Scientist: The target is a Trm112 family protein from Sutterella, with this sequence: MTQRIPDFLVCPVCKGKLIAGKSEAAASPEELLCPACALAFPIQDGIPMMLAQDARKLSDEEAAKVKLEAERLSGKAPRPGQF

The starting minibinder is: SNNSPAEIEAIRKIMILIKMYKRLAKKKGKPLKVIISFDAKEKLFDIKFNIGGETLDVVIPSDAKLGDFKMEIDIPIN

Predicted starting complex, target first:
């Protein structure tokens, strides 16, 4: 039975957008990531575990990558003929 | 009867969440308590799912034209 993670969830701390976190080997997302709070919420058996007090704190490197990815996903500005 | 599209969409989302966390509660053999709050100023539903003393806090934005409210639902483990 395929289980979809709801796409309407926001961070319970800052109410910002979440992005899916998936290791290369995983078939499906393992975490929901909040770029603004630098938090990771685990997904267990297809269920997001939205426990703010127990959320994993992202390392500085992880947080930077997640913020860059979030900006890329939200900002699809066209790139007209700039050189 | 006179629910707006935004209210209908919010109910649909809340029902999806309840179904999902009911499955988690059933797997743990614990009852589920659901506390639904709407903050009219921030336009946010705050839904707390209490399972065996643990509270998961899920927030969804909504354009529903509702006043502030809070309600509580007890869902048996069956």
């Amino acid at each position: 039975m395929t289980q979809r993670i709801p796409d309407f969830l926001v961070c319970p701390v800052c109410k910002g957008k979440l992005i899916a976190g998936k290791s290369e080997a995983a078939a499906s997302p393992e975490e929901l990531l909040c770029p603004a709070c630098a938090l990771a919420f685990p997904i267990q058996d297809g269920i997001p575990m939205m426990l703010a007090q127990d959320a994993r704190k992202l390392s500085d490197e992880e947080a930077a990558k997640v913020k860059l990815e979030a900006e890329r996903l939200s900002g699809k500005a066209p790139r007209p003929g700039q050189f | 009867s006179n629910n707006s599209p935004a209210e209908i969409e919010a109910i649909r989302k809340i029902m999806i969440l309840i179904k999902m966390y009911k499955r988690l509660a059933k797997k743990k053999g614990k009852p589920l308590k659901v506390i639904i709050s709407f903050d009219a100023k921030e336009k946010l539903f705050d839904i707390k799912f209490n399972i065996g003393g643990e509270t998961l806090d899920v927030v969804i934005p909504s354009d529903a034209k509702l006043g502030d409210f809070k309600m509580e639902i007890d869902i048996p483990i069956n």

All structures and binding effects here are computed estimates, still to be confirmed by experiment.

What does D57→T do? Binder D57, in strand 3, packs against target P12 and makes a backbone hydrogen bond with M50.

Colleague: Predicted affinity decreases. The hydrogen bond survives, but both T57 and binder V59 lose P12, and binder V58 loses M50. Looser packing along the strand may be responsible, and the starting design remains the baseline.

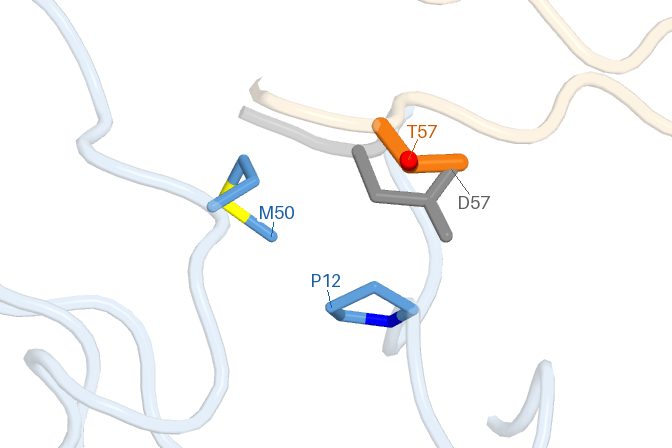
D57→T with target P12 and M50, showing the old side chain in gray, the new one in orange and target residues in blue. Each close-up shows one of several predicted models, with close polar atoms joined by dashes; some don't hold up in repeat predictions, and the text doesn't count them.

Scientist: And V58→L next door, where the valine touches target M50?

Colleague: That is expected to enhance affinity greatly, and it becomes the baseline. Leucine keeps M50 and reaches target L9, which binder L17 now touches too. Two contacts elsewhere disappear, but the longer side chain probably completes a hydrophobic cluster around L9.

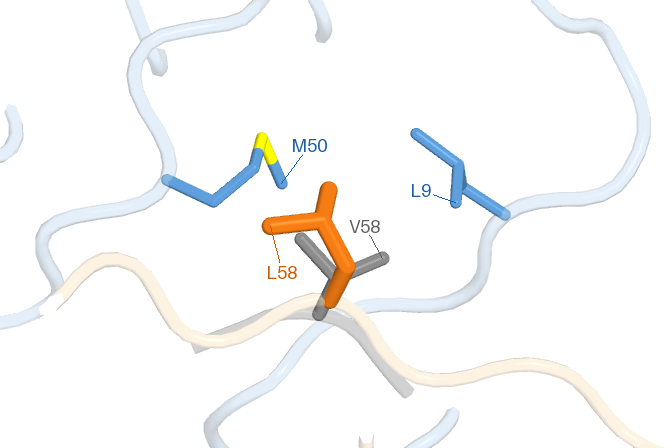
V58→L with target L9 and M50.

Scientist: Take N50→I, E54→M, L56→I and D57→T together. Binder N50 has no steady contact, E54 touches target L51 near the target's own D54, L56 touches M49 and L51, and D57 meets P12 and M50.

Colleague: Predicted affinity falls sharply, so the baseline stands. M54 adds target M49 and I56 adds M50, but T57 loses P12, and binder V59 loses its backbone hydrogen bond to V10. The strand may sit less well, though no single substitution can be blamed from this variant.

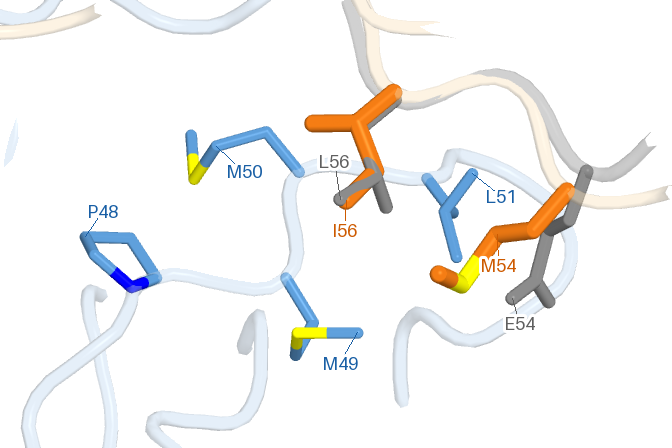
L56→I and E54→M with target P48, M49, M50 and L51.

Scientist: What about G67→P, in a binder loop with no lasting target contact?

Colleague: Predicted affinity is essentially unchanged, and glycine stays. Proline makes no steady contact either, so stiffening this loop seems to matter little.

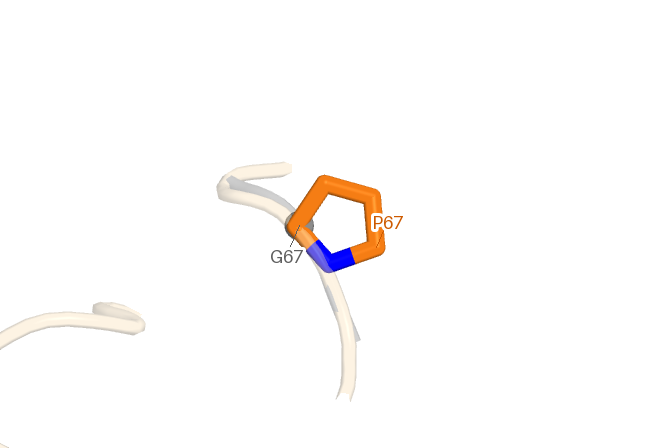
G67→P, with no target residue close enough to draw.

Scientist: Suppose we combine L24→Y, L56→I, L58→P and V59→I. On the target, L24 touches I47 and M49, L56 touches M49 and L51, and L58 touches L9 and M50. V59 hydrogen-bonds to V10 and lies against V10, P12 and K15.

Colleague: This variant is expected to reduce affinity and is set aside. I59 keeps the valine's contacts, but Y24 loses M49, I56 trades L51 for M50, and P58 loses L9. Thinner hydrophobic packing could explain it, and proline generally suits strands poorly.

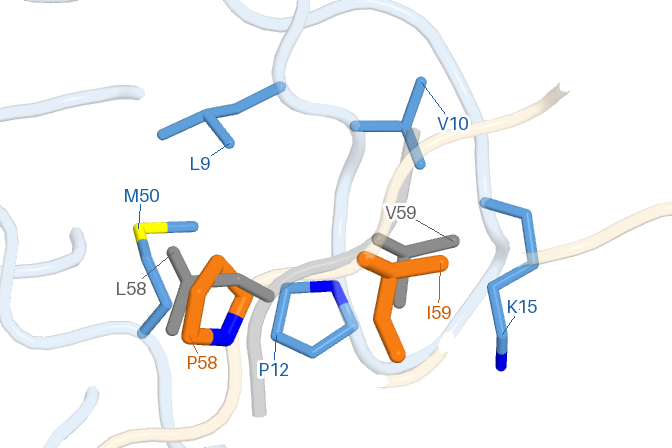
V59→I and L58→P with target L9, V10, P12, K15 and M50.

Scientist: How does L56→I fare alone, given that leucine's contacts with target M49 and L51?

Colleague: Predicted affinity decreases steeply, so leucine stays. Isoleucine keeps both partners and adds M50, so the contacts don't explain the loss. Branching next to the backbone may fit badly here.

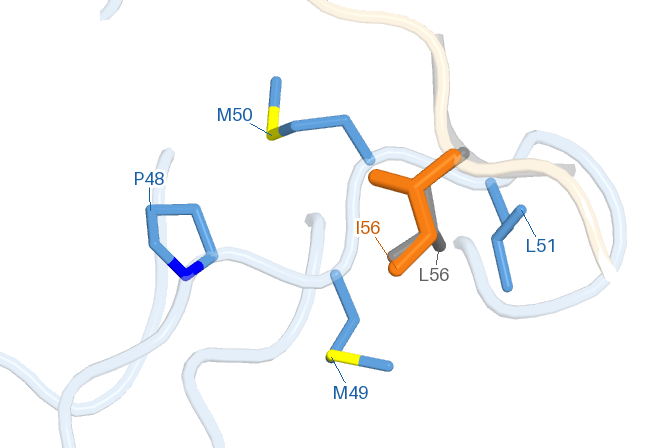
L56→I with target P48, M49, M50 and L51.

Scientist: In helix 1, binder K13 rests against target F8. What happens with K13→M?

Colleague: A large drop in affinity is predicted, and the baseline keeps lysine. Methionine still touches F8, leaving no obvious cause. Lysine can lay its carbon chain against a ring while keeping its charged tip in water, which may suit this spot.

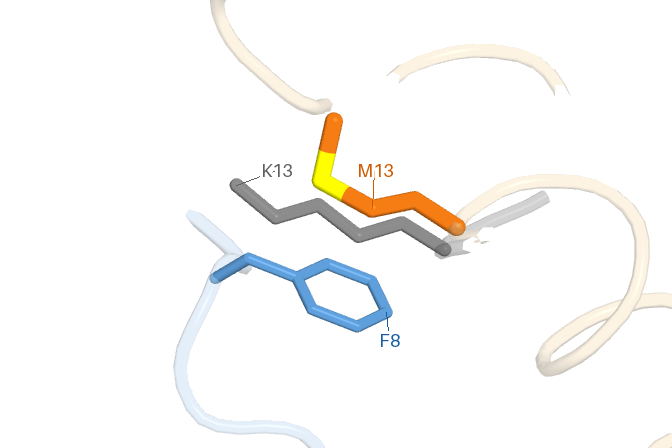
K13→M with target F8.

Scientist: Consider Y21→K, L44→H, I60→T and P61→D. Binder Y21 packs on target I47 and hydrogen-bonds to the P48 backbone, while L44 touches K15, I60 touches F8 and P61 touches V10.

Colleague: They are expected to reduce affinity severely, and none is kept. No reliable binding arrangement emerges, so new contacts can't be described. Making several packing residues more polar plausibly removes too much hydrophobic surface.

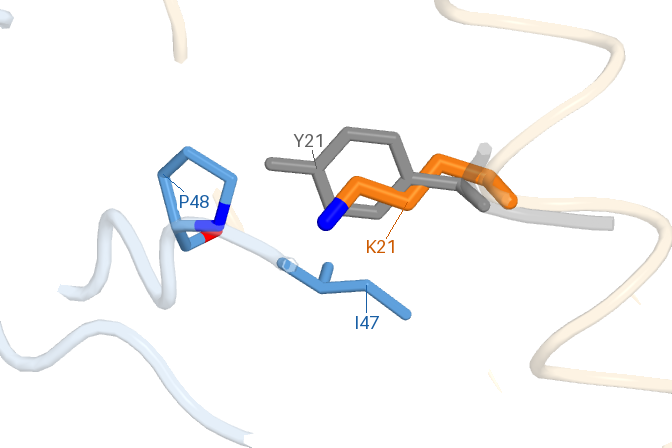
Y21→K with target I47 and P48, the variant overlaid on the earlier design's pose.

Scientist: What about M20→F? That helix methionine sits against target P6 and I47.

Colleague: Predicted affinity decreases markedly, and the binder can't be placed with confidence. A rigid ring may be too bulky where a flexible chain fits. Methionine stays.

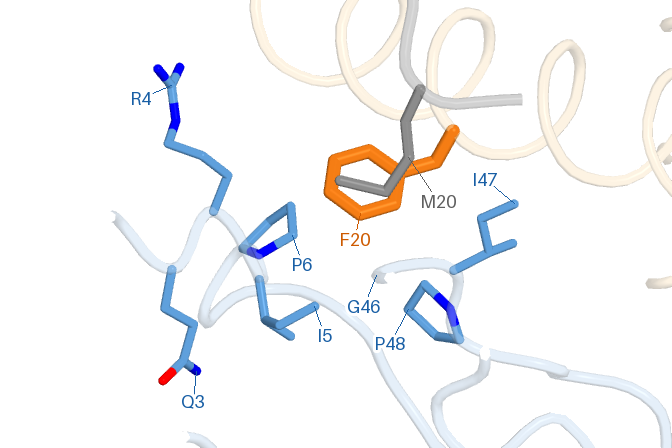
M20→F with target Q3, R4, I5, P6, G46, I47 and P48.

Scientist: Binder K27 forms a salt bridge with target D45. Does K27→R change anything?

Colleague: Predicted affinity holds about level, so the baseline is unchanged. Arginine keeps the salt bridge and also packs against D45, apparently doing much the same job.

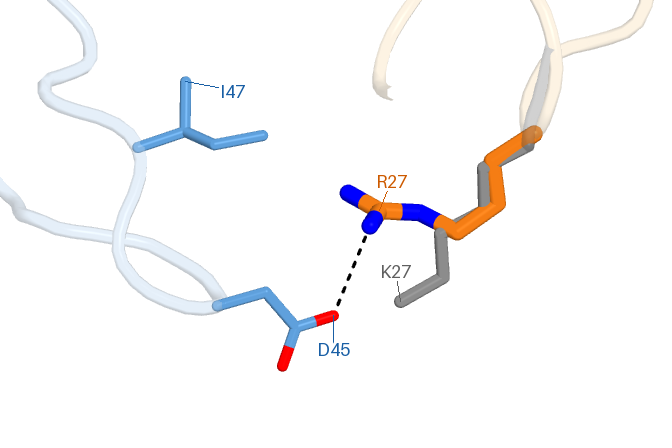
K27→R with target D45 and I47.

Scientist: And L24→I, where the helix leucine contacts target I47 and M49?

Colleague: It is expected to reduce affinity substantially, so leucine is retained. The partners are the same and offer no explanation. Isoleucine's shape, or its weaker preference for helices, might matter.

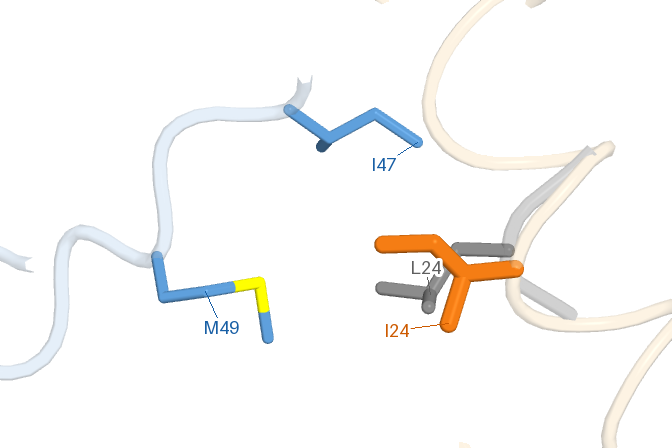
L24→I with target I47 and M49.

Scientist: Binder T55, in strand 3, only grazes target L51. What does T55→Y do?

Colleague: Affinity is predicted to stay about the same, and the substitution isn't adopted. Tyrosine also just brushes L51, so its ring seems to add little. Binder E54 no longer sits close to target D54, with no evident benefit.

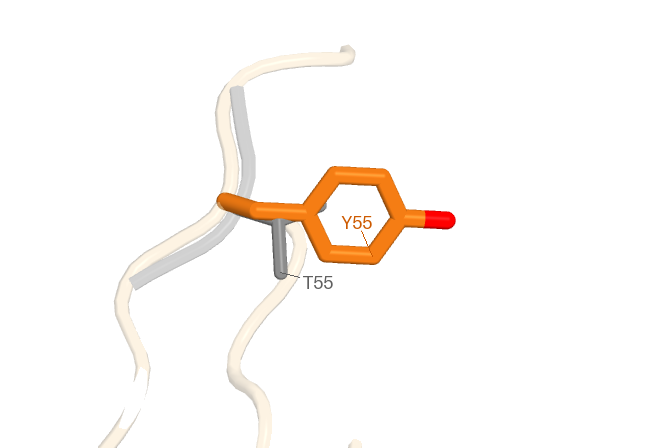
T55→Y, with no target residue near enough to show.

Scientist: Take E54→M by itself. The glutamate touches target L51, near the like charge of target D54.

Colleague: Predicted affinity increases, making this the baseline. Methionine packs against M49 and L51, and binder L56 regains M50. The like-charge pairing goes too, but since losing it with T55→Y brings no gain, the added hydrophobic packing is the likelier reason.

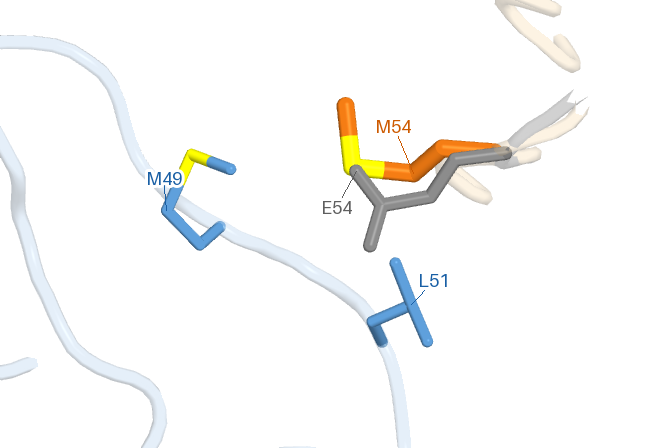
E54→M with target M49 and L51.

Scientist: What about L58→F, at the leucine contacting target L9 and M50?

Colleague: Computed affinity drops heavily, so leucine remains. Phenylalanine keeps both partners, but binder L17 loses target P6 and L9, and binder D57 loses P12. The ring probably crowds its neighbours away from the target.

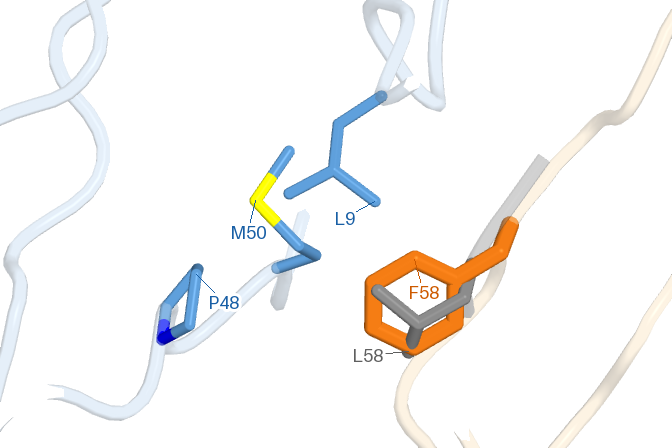
L58→F with target L9, P48 and M50.

Scientist: Now combine K27→M, T55→I, D57→T and I77→V. K27 has its salt bridge to target D45, T55 grazes L51, D57 meets P12 and M50, and I77, in a loop, has no steady contact.

Colleague: The set is expected to enhance affinity, and it all enters the baseline. M27 gives up the salt bridge, I55 brushes M50 and L51, and V77 makes no lasting contact. T57 keeps the M50 hydrogen bond and, in this setting, P12 as well. D57→T alone lowers predicted affinity in the starting design, so context may matter, but the gain can't be assigned to one substitution.

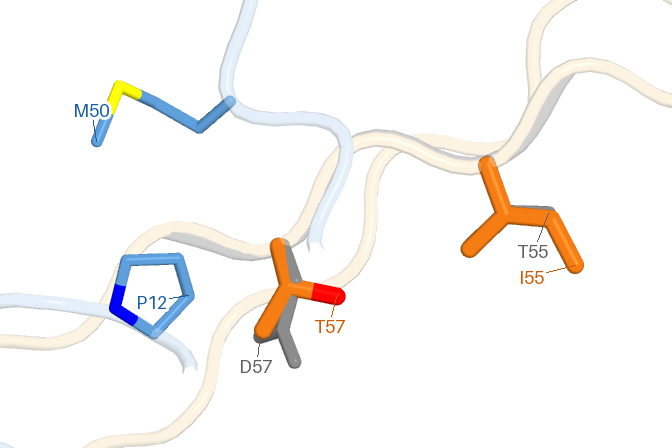
D57→T and T55→I with target P12 and M50.

Scientist: How about K13→Q, L17→S, I60→N and P61→F? Binder K13 and I60 touch target F8, L17 touches P6, F8 and L9, and P61 touches V10.

Colleague: Predicted affinity decreases drastically, with no dependable pose, and the baseline holds. Much of the packing around F8 is replaced by polar side chains, which plausibly undoes that patch, though the individual effects can't be separated.

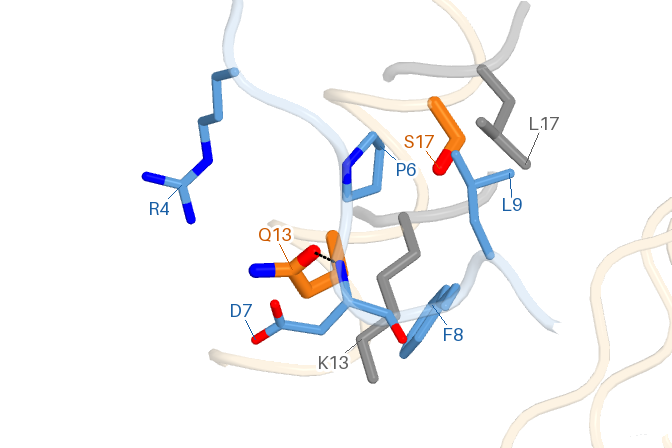
K13→Q and L17→S with target R4, P6, D7, F8 and L9.

Scientist: And K19→E, M54→E, T57→D and L58→V? Binder K19 has no steady contact, M54 touches target M49 and L51, T57 meets P12 and M50, and L58 touches L9 and M50.

Colleague: A much lower affinity is expected, so none carries forward. E19 makes no steady contact, E54 loses M49, D57 loses P12 and V58 loses L9, while binder L17 loses P6 and L9. Reversing two individually favorable substitutions, at 54 and 58, probably accounts for much of it.

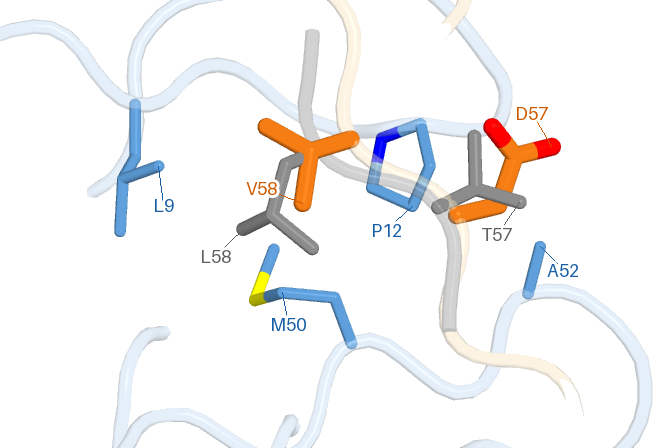
T57→D and L58→V with target L9, P12, M50 and A52.

Scientist: What does I16→L do, where the helix isoleucine packs against target F8?

Colleague: Predicted affinity hardly moves, and isoleucine stays. Leucine only skims P6 and F8, suggesting that close packing here is not critical.

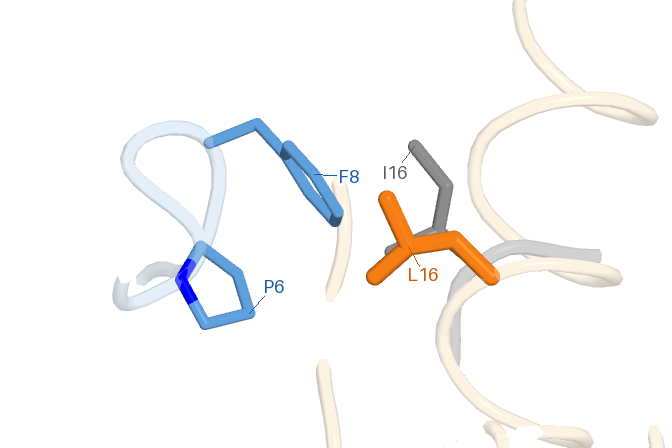
I16→L with target P6 and F8.

Scientist: Which design comes out best overall?

Colleague: The one carrying K27→M, E54→M, T55→I, D57→T, V58→L and I77→V. Its modelled interface is confident, and its predicted affinity is far above the starting design's. Its sequence is: SNNSPAEIEAIRKIMILIKMYKRLAKMKGKPLKVIISFDAKEKLFDIKFNIGGMILTLVIPSDAKLGDFKMEIDIPVN

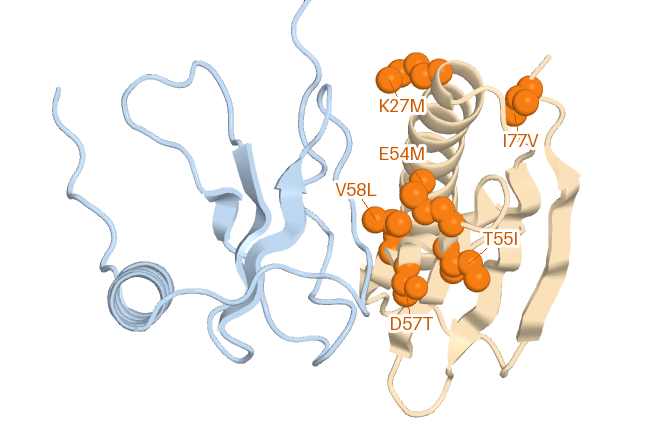
The final complex, with the target in pale blue, the binder in pale orange and side chains that differ from the start as orange spheres.

Scientist: So what does this target want from a binder?

Colleague: The predictions favor closely fitted hydrophobic side chains against two loop stretches of the target, P6 to P12 and I47 to L51. Binder strand 3 anchors itself with backbone hydrogen bonds from position 57 to target M50 and from 59 to V10. Along it, they favor methionine at 54, leucine at 56 and especially leucine at 58, which reaches target L9 where valine falls short and phenylalanine seems too large.

In helix 1, they favor lysine at 13 against target F8, methionine at 20 against P6 and I47, and leucine at 24 against I47 and M49. Binder L17, Y21, L44, I60 and P61 also look worth keeping, though they are changed only in groups. Positions 16, 27, 55 and 67 appear more tolerant, and the salt bridge to target D45 seems dispensable.

The predictions argue against isoleucine at 24 or 56, phenylalanine at 20 or 58, and making several packing residues polar at once. Here, the shape of a side chain appears to matter as much as its hydrophobicity.